# Shaping a minibinder for a DUF3263 protein

How does a small helical protein settle against a surface crowded with positive charge? This site on a DUF3263 domain-containing protein from Actinomycetota sets a run of arginines beside aromatic rings, small nonpolar side chains and a short loop. A binder must accommodate all of them while competing with water for the polar groups.

Target sequence: MDDLTERQLEILEFERQWWRYAGAKAVEIERQLEMTPVAYYRALNAVIDLPAAMEHDPTLVRRLQRARTLRRRRRSGRAFRIAEA

Starting binder sequence: SKEEIYKKLIKIAFQLIKLLKATLDAMSASKDKKKKEKLMKAGKKIVLAIGDITKILAESKNPKLEKPKKKIKDSLDDLEDELEDLEVEEEAQ

Structure prediction before any mutation:
């Protein structure tokens, strides 16, 4: 059973508290984690699918997985509505 | 006055949210990779502009403005996540 790396734990902690900051999330990602937004989202999507992440904080991971699903459904709904026009 | 400035910024933020949604719609409609890249860059600039407005609005303690401030921040966060997740998807191709 592999533990999460320090970077992976930082990403999960950022997701727990970033919404408290005014401004764009991208600005806080670069300031707090020194990551580009695209690199951050790639890493986040990978982390929340890890068994170790689910063991670490199941409530957070389930919330993040659900949010990801909703974002992708909304994006698919846009494409569907536009194709039917 | 400061209060009038905040009210104007709230109106501007809602218009920028509408523009960001239209940008996401245009990206979904486009099959041209170069056009999608331009729209992605435009979307990111709109996100930053709304973000800057939320920083200014955070200075206000007026309870009458809390509902629209929250709605703007929630909308920004949702649309920013959608835009950035789309960027990840585009780079994976």
């Amino acid at each position: 059973m592999d533990d999460l790396t320090e970077r992976q734990l930082e990403i999960l902690e950022f997701e727990r508290q970033w919404w408290r900051y005014a401004g764009a999330k991208a600005v806080e990602i670069e300031r707090q984690l020194e990551m580009t937004p695209v690199a951050y989202y790639r890493a986040l999507n990978a982390v929340i699918d890890l068994p170790a992440a689910m063991e670490h904080d199941p409530t957070l991971v389930r919330r993040l997985q659900r949010a990801r699903t909703l974002r992708r459904r909304r994006r698919s709904g846009r494409a569907f509505r536009i194709a039917e026009a | 006055s400061k209060e009038e400035i905040y009210k104007k910024l709230i109106k501007i933020a809602f218009q920028l949210i509408k523009l960001l949604k239209a940008t996401l719609d245009a990206m979904s409609a486009s099959k041209d990779k170069k056009k999608k890249e331009k729209l992605m860059k435009a979307g990111k600039k709109i996100v930053l502009a709304i973000g800057d407005i939320t920083k200014i609005l955070a200075e206000s303690k007026n309870p009458k403005l809390e509902k629209p401030k929250k709605k703007i921040k929630d909308s920004l966060d949702d649309l920013e996540d959608e835009l950035e997740d789309l960027e990840v998807e585009e780079e994976a191709q």

Nothing here is measured in a laboratory: every structure and outcome is a computed prediction. Each step alters the current lead, initially the starting binder, and its substitutions carry forward only if the variant ranks higher.

## Step 1: D25T/V88K

Does D25T/V88K improve or worsen binding?

Result: It greatly worsens predicted binding. In the lead, binder D25 on helix 1 pairs with target R78, and V88 on helix 3 rests against target V38, Y41 and R42. The variant cannot be placed reliably. Losing an acid or bringing lysine near an arginine could each be responsible.

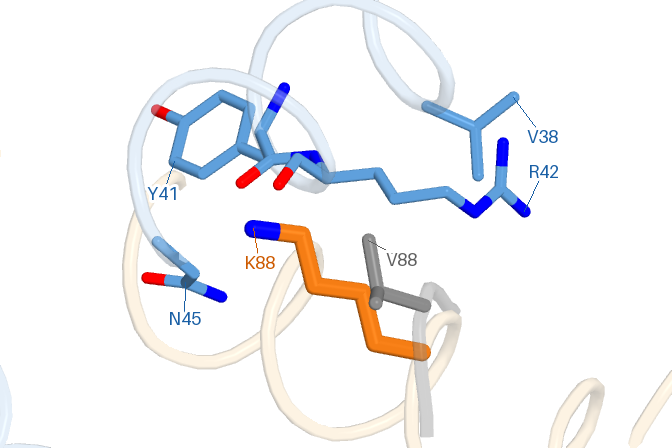
V88K overlaid on the earlier pose near target V38, Y41 and R42, with the old side chain gray, the new one orange and target residues blue. Only one of the repeated predictions is pictured each time, with dashes for its possible hydrogen bonds; the text counts only contacts that most of the models share.

## Step 2: E82T

Is the effect of E82T on affinity enhancing, neutral or detrimental?

Result: Strongly detrimental, as modelled. Binder E82 on helix 3 forms salt bridges with target R74 and R78. Threonine is short, uncharged and less suited to helices, any of which might explain why no dependable complex emerges.

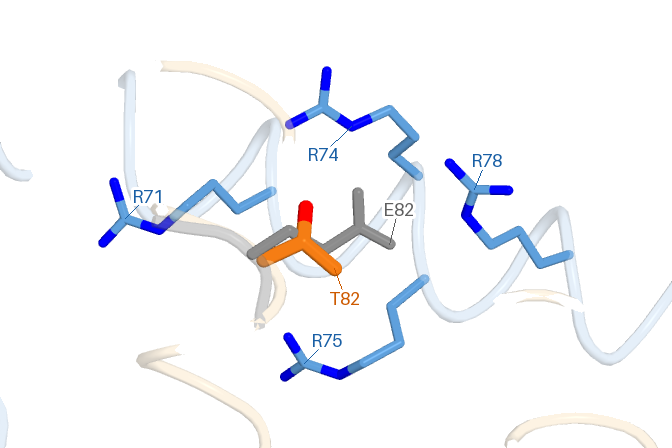
E82T overlaid on the earlier pose beside target R71, R74, R75 and R78.

## Step 3: L86A

Is L86A harmful or helpful to the complex?

Result: Very harmful in the prediction. Binder L86 on helix 3 lies against target R75, and with alanine the docking becomes uncertain. Arginine has a hydrocarbon stem as well as a charged tip, and alanine is probably too small to cover it.

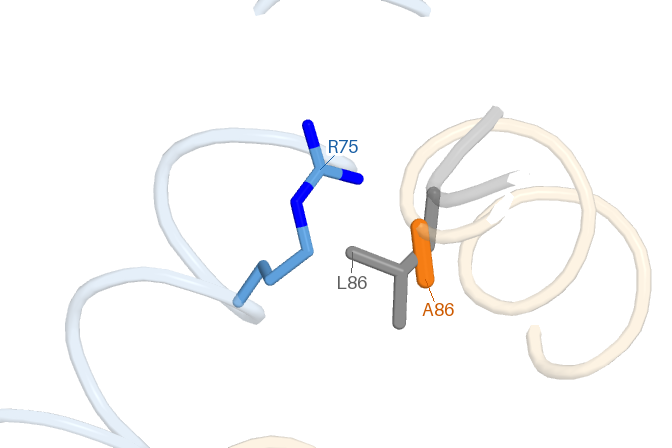
L86A overlaid on the earlier pose beside target R75.

## Step 4: G51T/D81I

What is G51T/D81I likely to do to binding?

Result: It is predicted to diminish it sharply. Binder G51 on helix 2 grazes target G23 and A24. D81 on helix 3 pairs with target K25 and R71 and hydrogen-bonds to target Y41, which isoleucine cannot do. No trustworthy arrangement emerges, though crowding by threonine may share the blame.

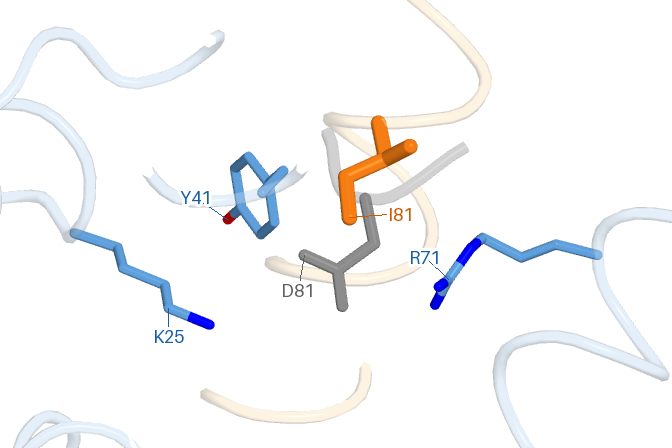
D81I with target K25, Y41 and R71.

## Step 5: G51L/K55H

Does G51L/K55H sacrifice binding strength?

Result: Yes, much of the predicted strength is lost. On helix 2, binder G51 sits near the target loop and K55 leans on target A22 and G23. The variant's placement is unresolved. Leucine may crowd the loop, or histidine may lack lysine's reach.

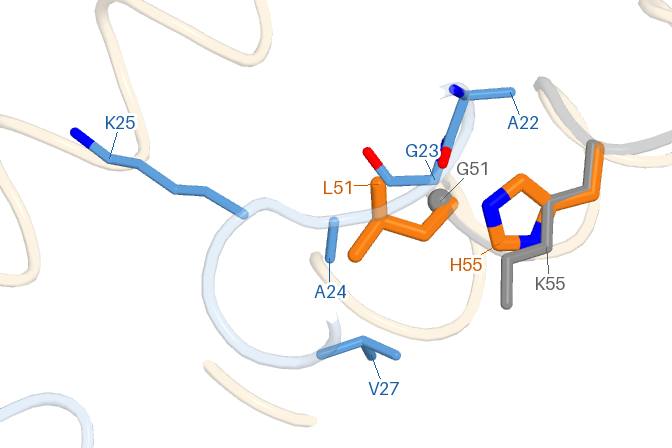
G51L/K55H overlaid on the earlier pose near target A22, G23 and A24.

## Step 6: L76E

Does L76E improve or worsen binding?

Result: It worsens computed binding severely. Binder L76 on helix 3 only skims target G23 and A24, so its contacts hardly explain the failure to dock convincingly. Leucine may support the binder's own fold, where a charge would be costly.

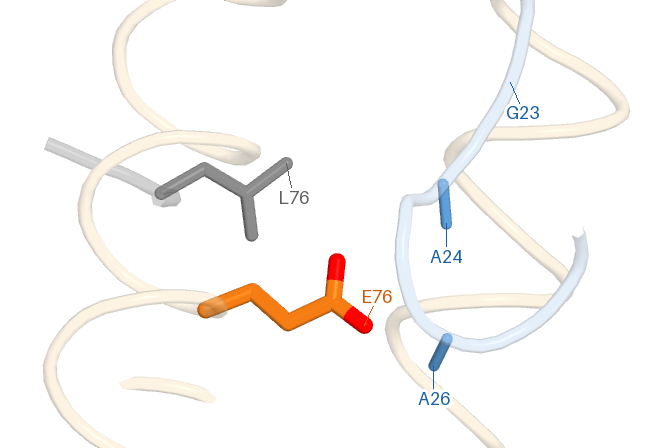
L76E with target G23, A24 and A26.

## Step 7: D78Y

Is D78Y enhancing, neutral or detrimental for affinity?

Result: Predicted to be highly detrimental. Binder D78 on helix 3 has a backbone hydrogen bond with target R74, whereas tyrosine merely brushes target A46. The binder shifts, perhaps to accommodate the ring, separating its E82 from target R74, D85 from target R72 and V88 from target V38.

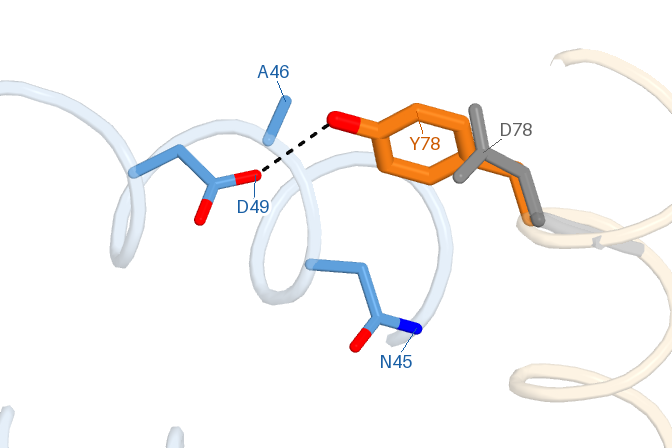
D78Y near target N45, A46 and D49, with the old binder overlaid on the new pose.

## Step 8: L24D

Is L24D harmful or helpful to the complex?

Result: Very harmful, as computed. Binder L24 on helix 1 nestles against target R78, and the aspartate variant finds no reliable position. Although an acid could attract arginine, this spot appears to need leucine's nonpolar bulk.

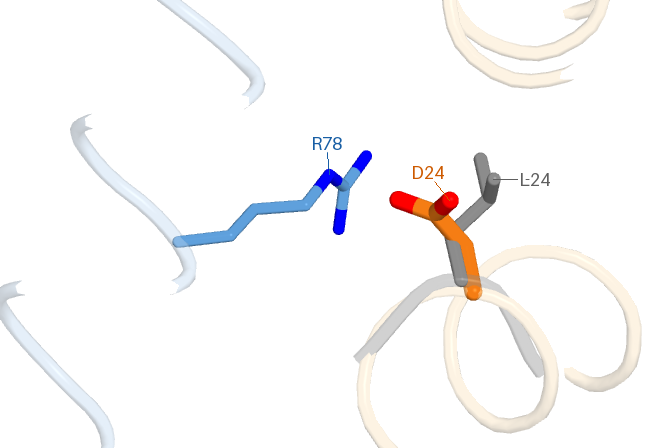
L24D overlaid on the earlier pose beside target R78.

## Step 9: E80N

What is E80N likely to do to binding?

Result: A large drop is expected. Binder E80 on helix 3 lies along target A24 and K25 and hydrogen-bonds to the backbone of target K25 and A26. The shorter, neutral asparagine probably cannot reproduce that grip, and the complex becomes uncertain.

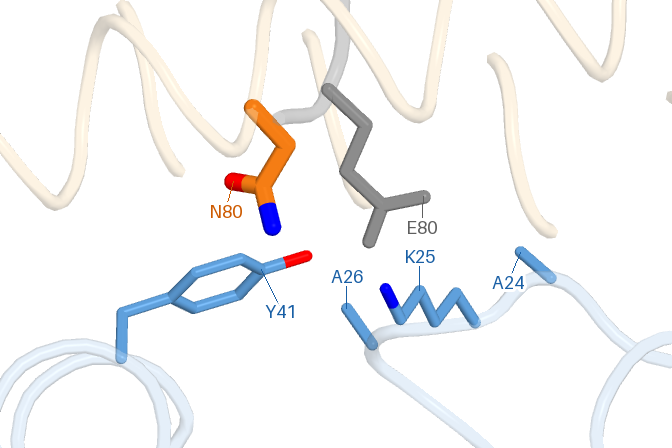
E80N with target A24, K25, A26 and Y41.

## Step 10: S28N/E89S

Does S28N/E89S sacrifice binding strength?

Result: Yes, modelled strength falls steeply. Binder S28 on helix 1 makes only glancing contact, while E89 on helix 3 pairs with target R75. The variant has no convincing placement. The missing acid is a plausible cause, but asparagine's contribution cannot be separated.

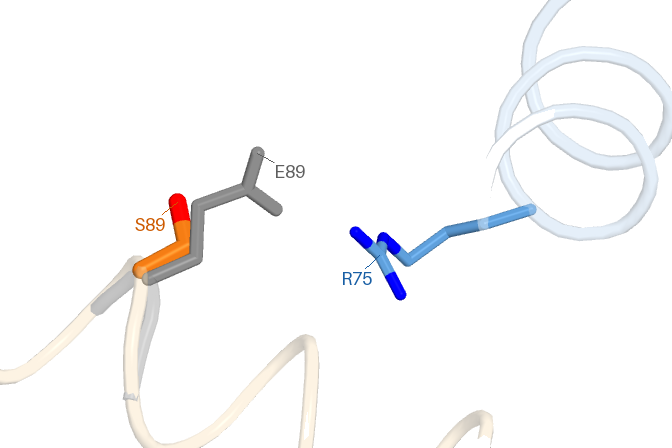
E89S overlaid on the earlier pose beside target R75.

## Step 11: S28Y

Does S28Y improve or worsen binding?

Result: Neither; the prediction looks neutral. Tyrosine presses against target R75, R78, A79 and I82, which serine scarcely reaches. However, binder E82 loses its salt bridge to target R74 and D85 its hydrogen bond to target N45, possibly offsetting the gain. The starting binder remains the lead.

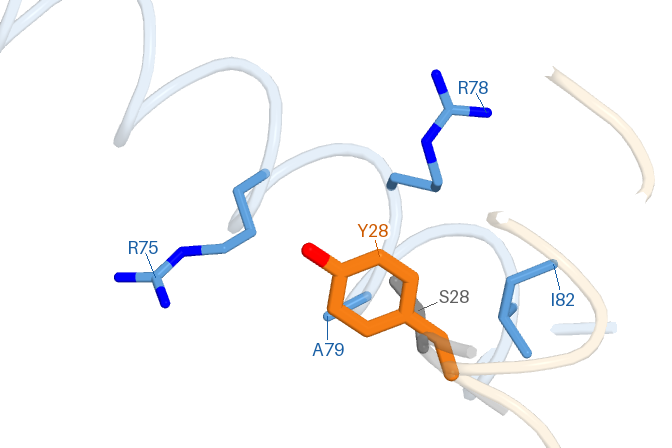
S28Y with target R75, R78, A79 and I82.

## Step 12: K21E/D85E

Is K21E/D85E enhancing, neutral or detrimental for affinity?

Result: Enhancing in the prediction, and this becomes the current lead. Binder position 21 on helix 1 stays at the fringe of target R78 but turns negative. On helix 3, E85 pairs with target R71, replacing aspartate's links to target N45, R72 and R75, and binder E82 gains contact with target R75. Better charge matching, longer reach or both may contribute.

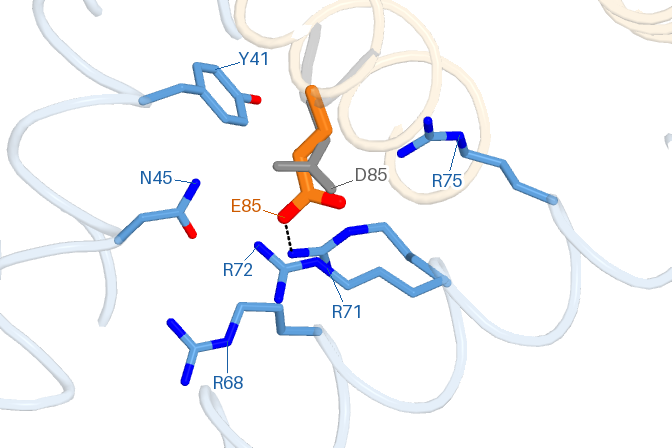
D85E with target N45, R71, R72 and R75.

## Step 13: S28M

Is S28M harmful or helpful to the complex?

Result: Neither; it is computed to be roughly neutral and is not kept. Methionine lies against target R75, R78 and A79, and binder D78 gains a salt bridge to target R74. As with tyrosine, more contact than serine offers brings no clear advantage.

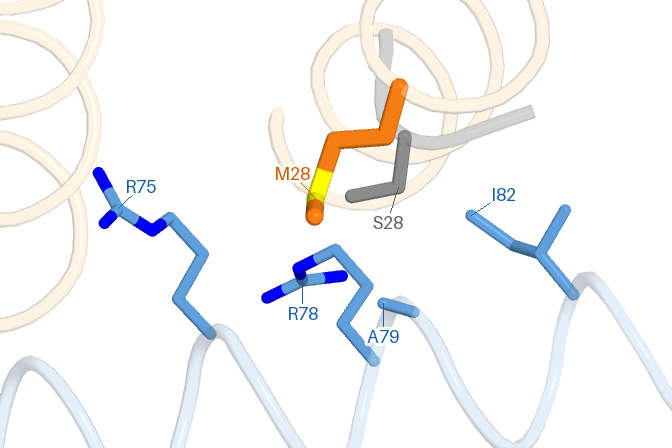
S28M with target R75, R78, A79 and I82.

## Step 14: E82T

What is E82T likely to do to binding in the current lead?

Result: It is predicted to diminish it. Binder E82 touches target R75 and pairs with target R78. With threonine the binder docks differently, and this position meets target V38 and Y41, suggesting that threonine suits the original arrangement poorly.

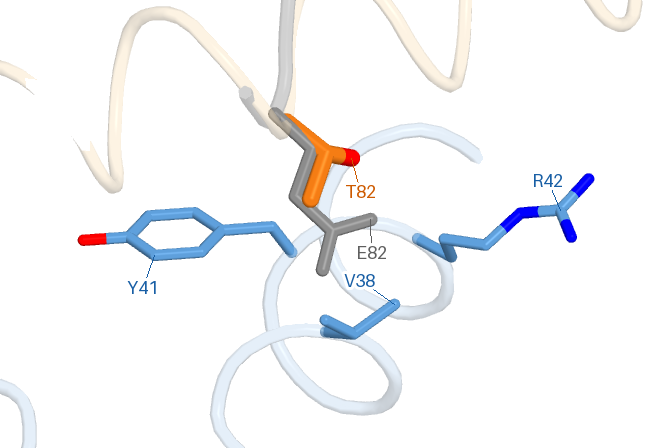
E82T near target V38, Y41 and R42, with the old binder overlaid on the new pose.

## Step 15: D81F

Does D81F sacrifice binding strength?

Result: Yes, the predicted loss is large. Phenylalanine still touches target Y41 and R71 but gives up aspartate's hydrogen bond and salt bridges. Binder L24, K73 and E80 also lose contacts, although D78 gains a pairing with target R71. Packing alone seems unable to replace this carboxylate.

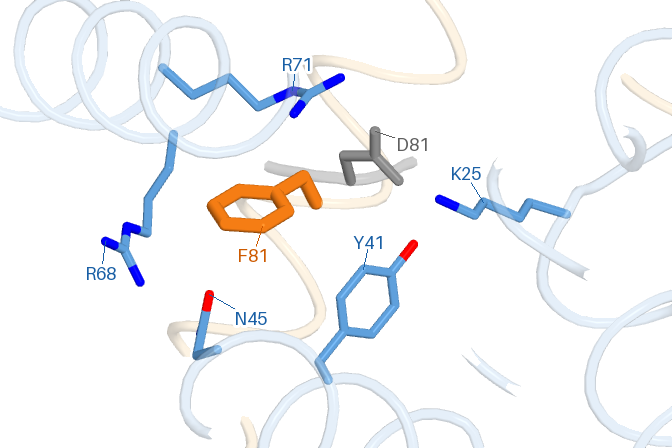
D81F with target K25, Y41 and R71.

## Step 16: E84Y

Does E84Y improve or worsen binding?

Result: It improves predicted binding and joins the current lead. On helix 3, tyrosine keeps glutamate's contacts with target P37 and Y41 and adds target A26. A ring probably suits this largely nonpolar patch better than a charge. Binder D78 also gains salt bridges to target R71 and R74, while E91 leaves target V38.

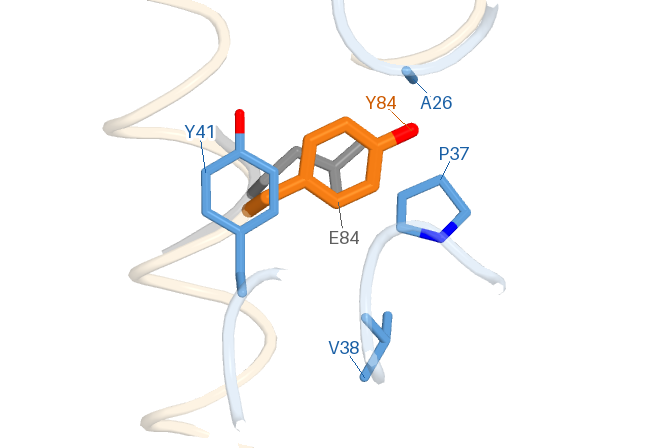
E84Y with target A26, P37, V38 and Y41.

## Step 17: A29F/E80W

Is A29F/E80W enhancing, neutral or detrimental for affinity?

Result: Strongly detrimental, as modelled. Binder position 29 on helix 1 touches target I82 either way. W80 meets target K25, A26, I29 and P37 but lacks glutamate's hydrogen bonds to the backbone, and binder T54 and K55 lose their hold on the target loop. This echoes E80N, though phenylalanine may contribute.

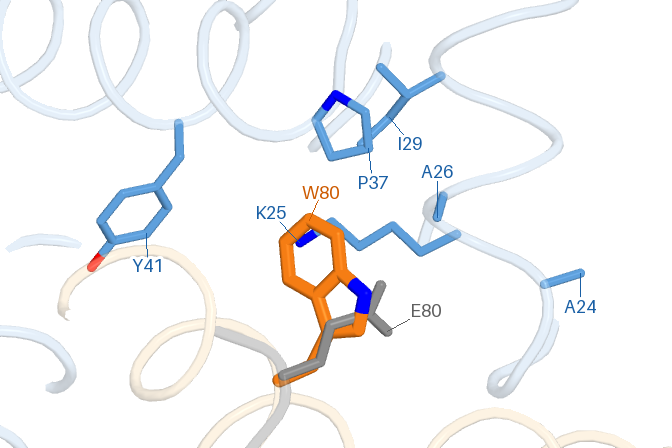
E80W with target K25, A26, I29 and P37.

## Step 18: E21P/E82S

Is E21P/E82S harmful or helpful to the complex?

Result: Neither; it is predicted to be about neutral, so the lead stands. Binder position 21 still just grazes target R78. S82 trades salt bridges with target R74 and R78 for a backbone hydrogen bond with target R75, while binder D25 adds contact with target R78. Threonine's earlier trouble may therefore reflect its branched shape more than lost charge, although the surrounding sequence differs.

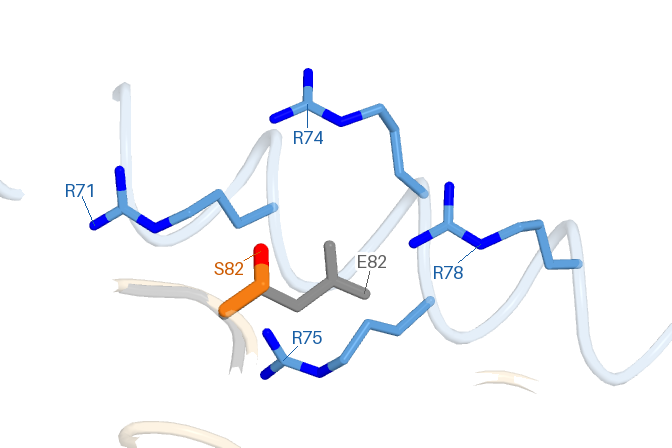
E82S with target R71, R74, R75 and R78.

## Step 19: V88Q

What is V88Q likely to do to binding?

Result: It is expected to diminish it, and valine stays. Glutamine retains contact with target Y41 and R42 but loses target V38, and binder D78 parts from target R71. A compact nonpolar side chain seems to fit better.

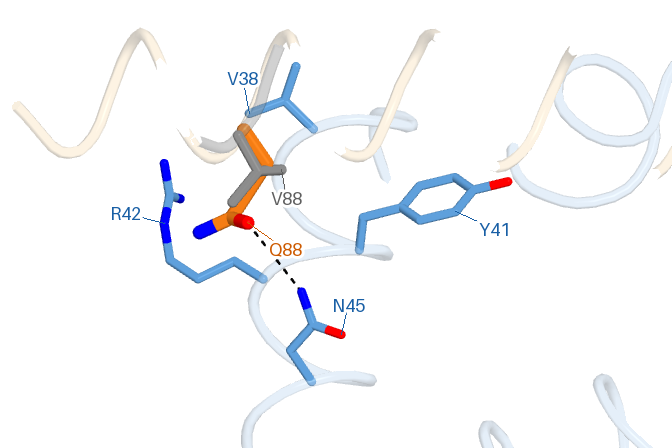
V88Q with target V38, Y41, R42 and N45.

## The final design

The best design carries K21E/E84Y/D85E. It ranks far above the start, and its interface is predicted with confidence.

Final binder sequence: SKEEIYKKLIKIAFQLIKLLEATLDAMSASKDKKKKEKLMKAGKKIVLAIGDITKILAESKNPKLEKPKKKIKDSLDDLEDELYELEVEEEAQ

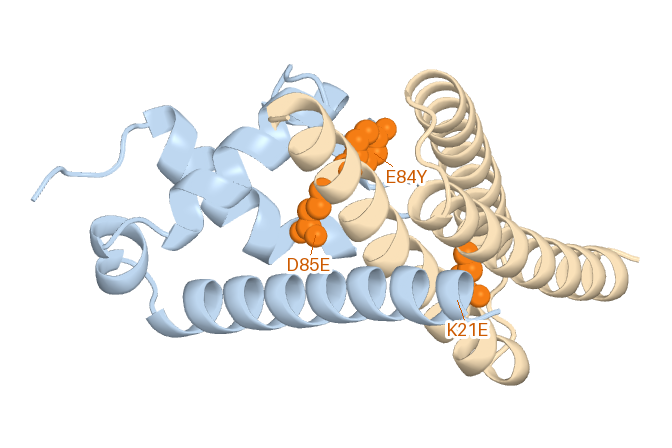
The final complex, with the target pale blue, the binder pale orange and the K21E/E84Y/D85E side chains as orange spheres.

## What does this target want from a binder?

The predictions favor an acidic helix 3. Binder E80 holds the backbone of target K25 and A26, and D81 links target K25, Y41 and R71. Binder D78, E82, E85 and E89 face the run of arginines. Serine at binder position 82 is tolerated alongside P21, and E21 and E85 are supported only as a pair.

They also favor well-placed nonpolar surface: binder L24 and L86 against target R78 and R75, Y84 against target A26, P37 and Y41, and V88 beside target V38. Near the target loop, they support keeping binder L76 and, less separably, G51 and K55.

Extra bulk at binder position 28 brings no predicted benefit. The binder changes to avoid are replacing the acids at 80 and 81, tyrosine at 78, threonine at 82, shrinking L86, acids at 24 or 76, and a long polar side chain at 88.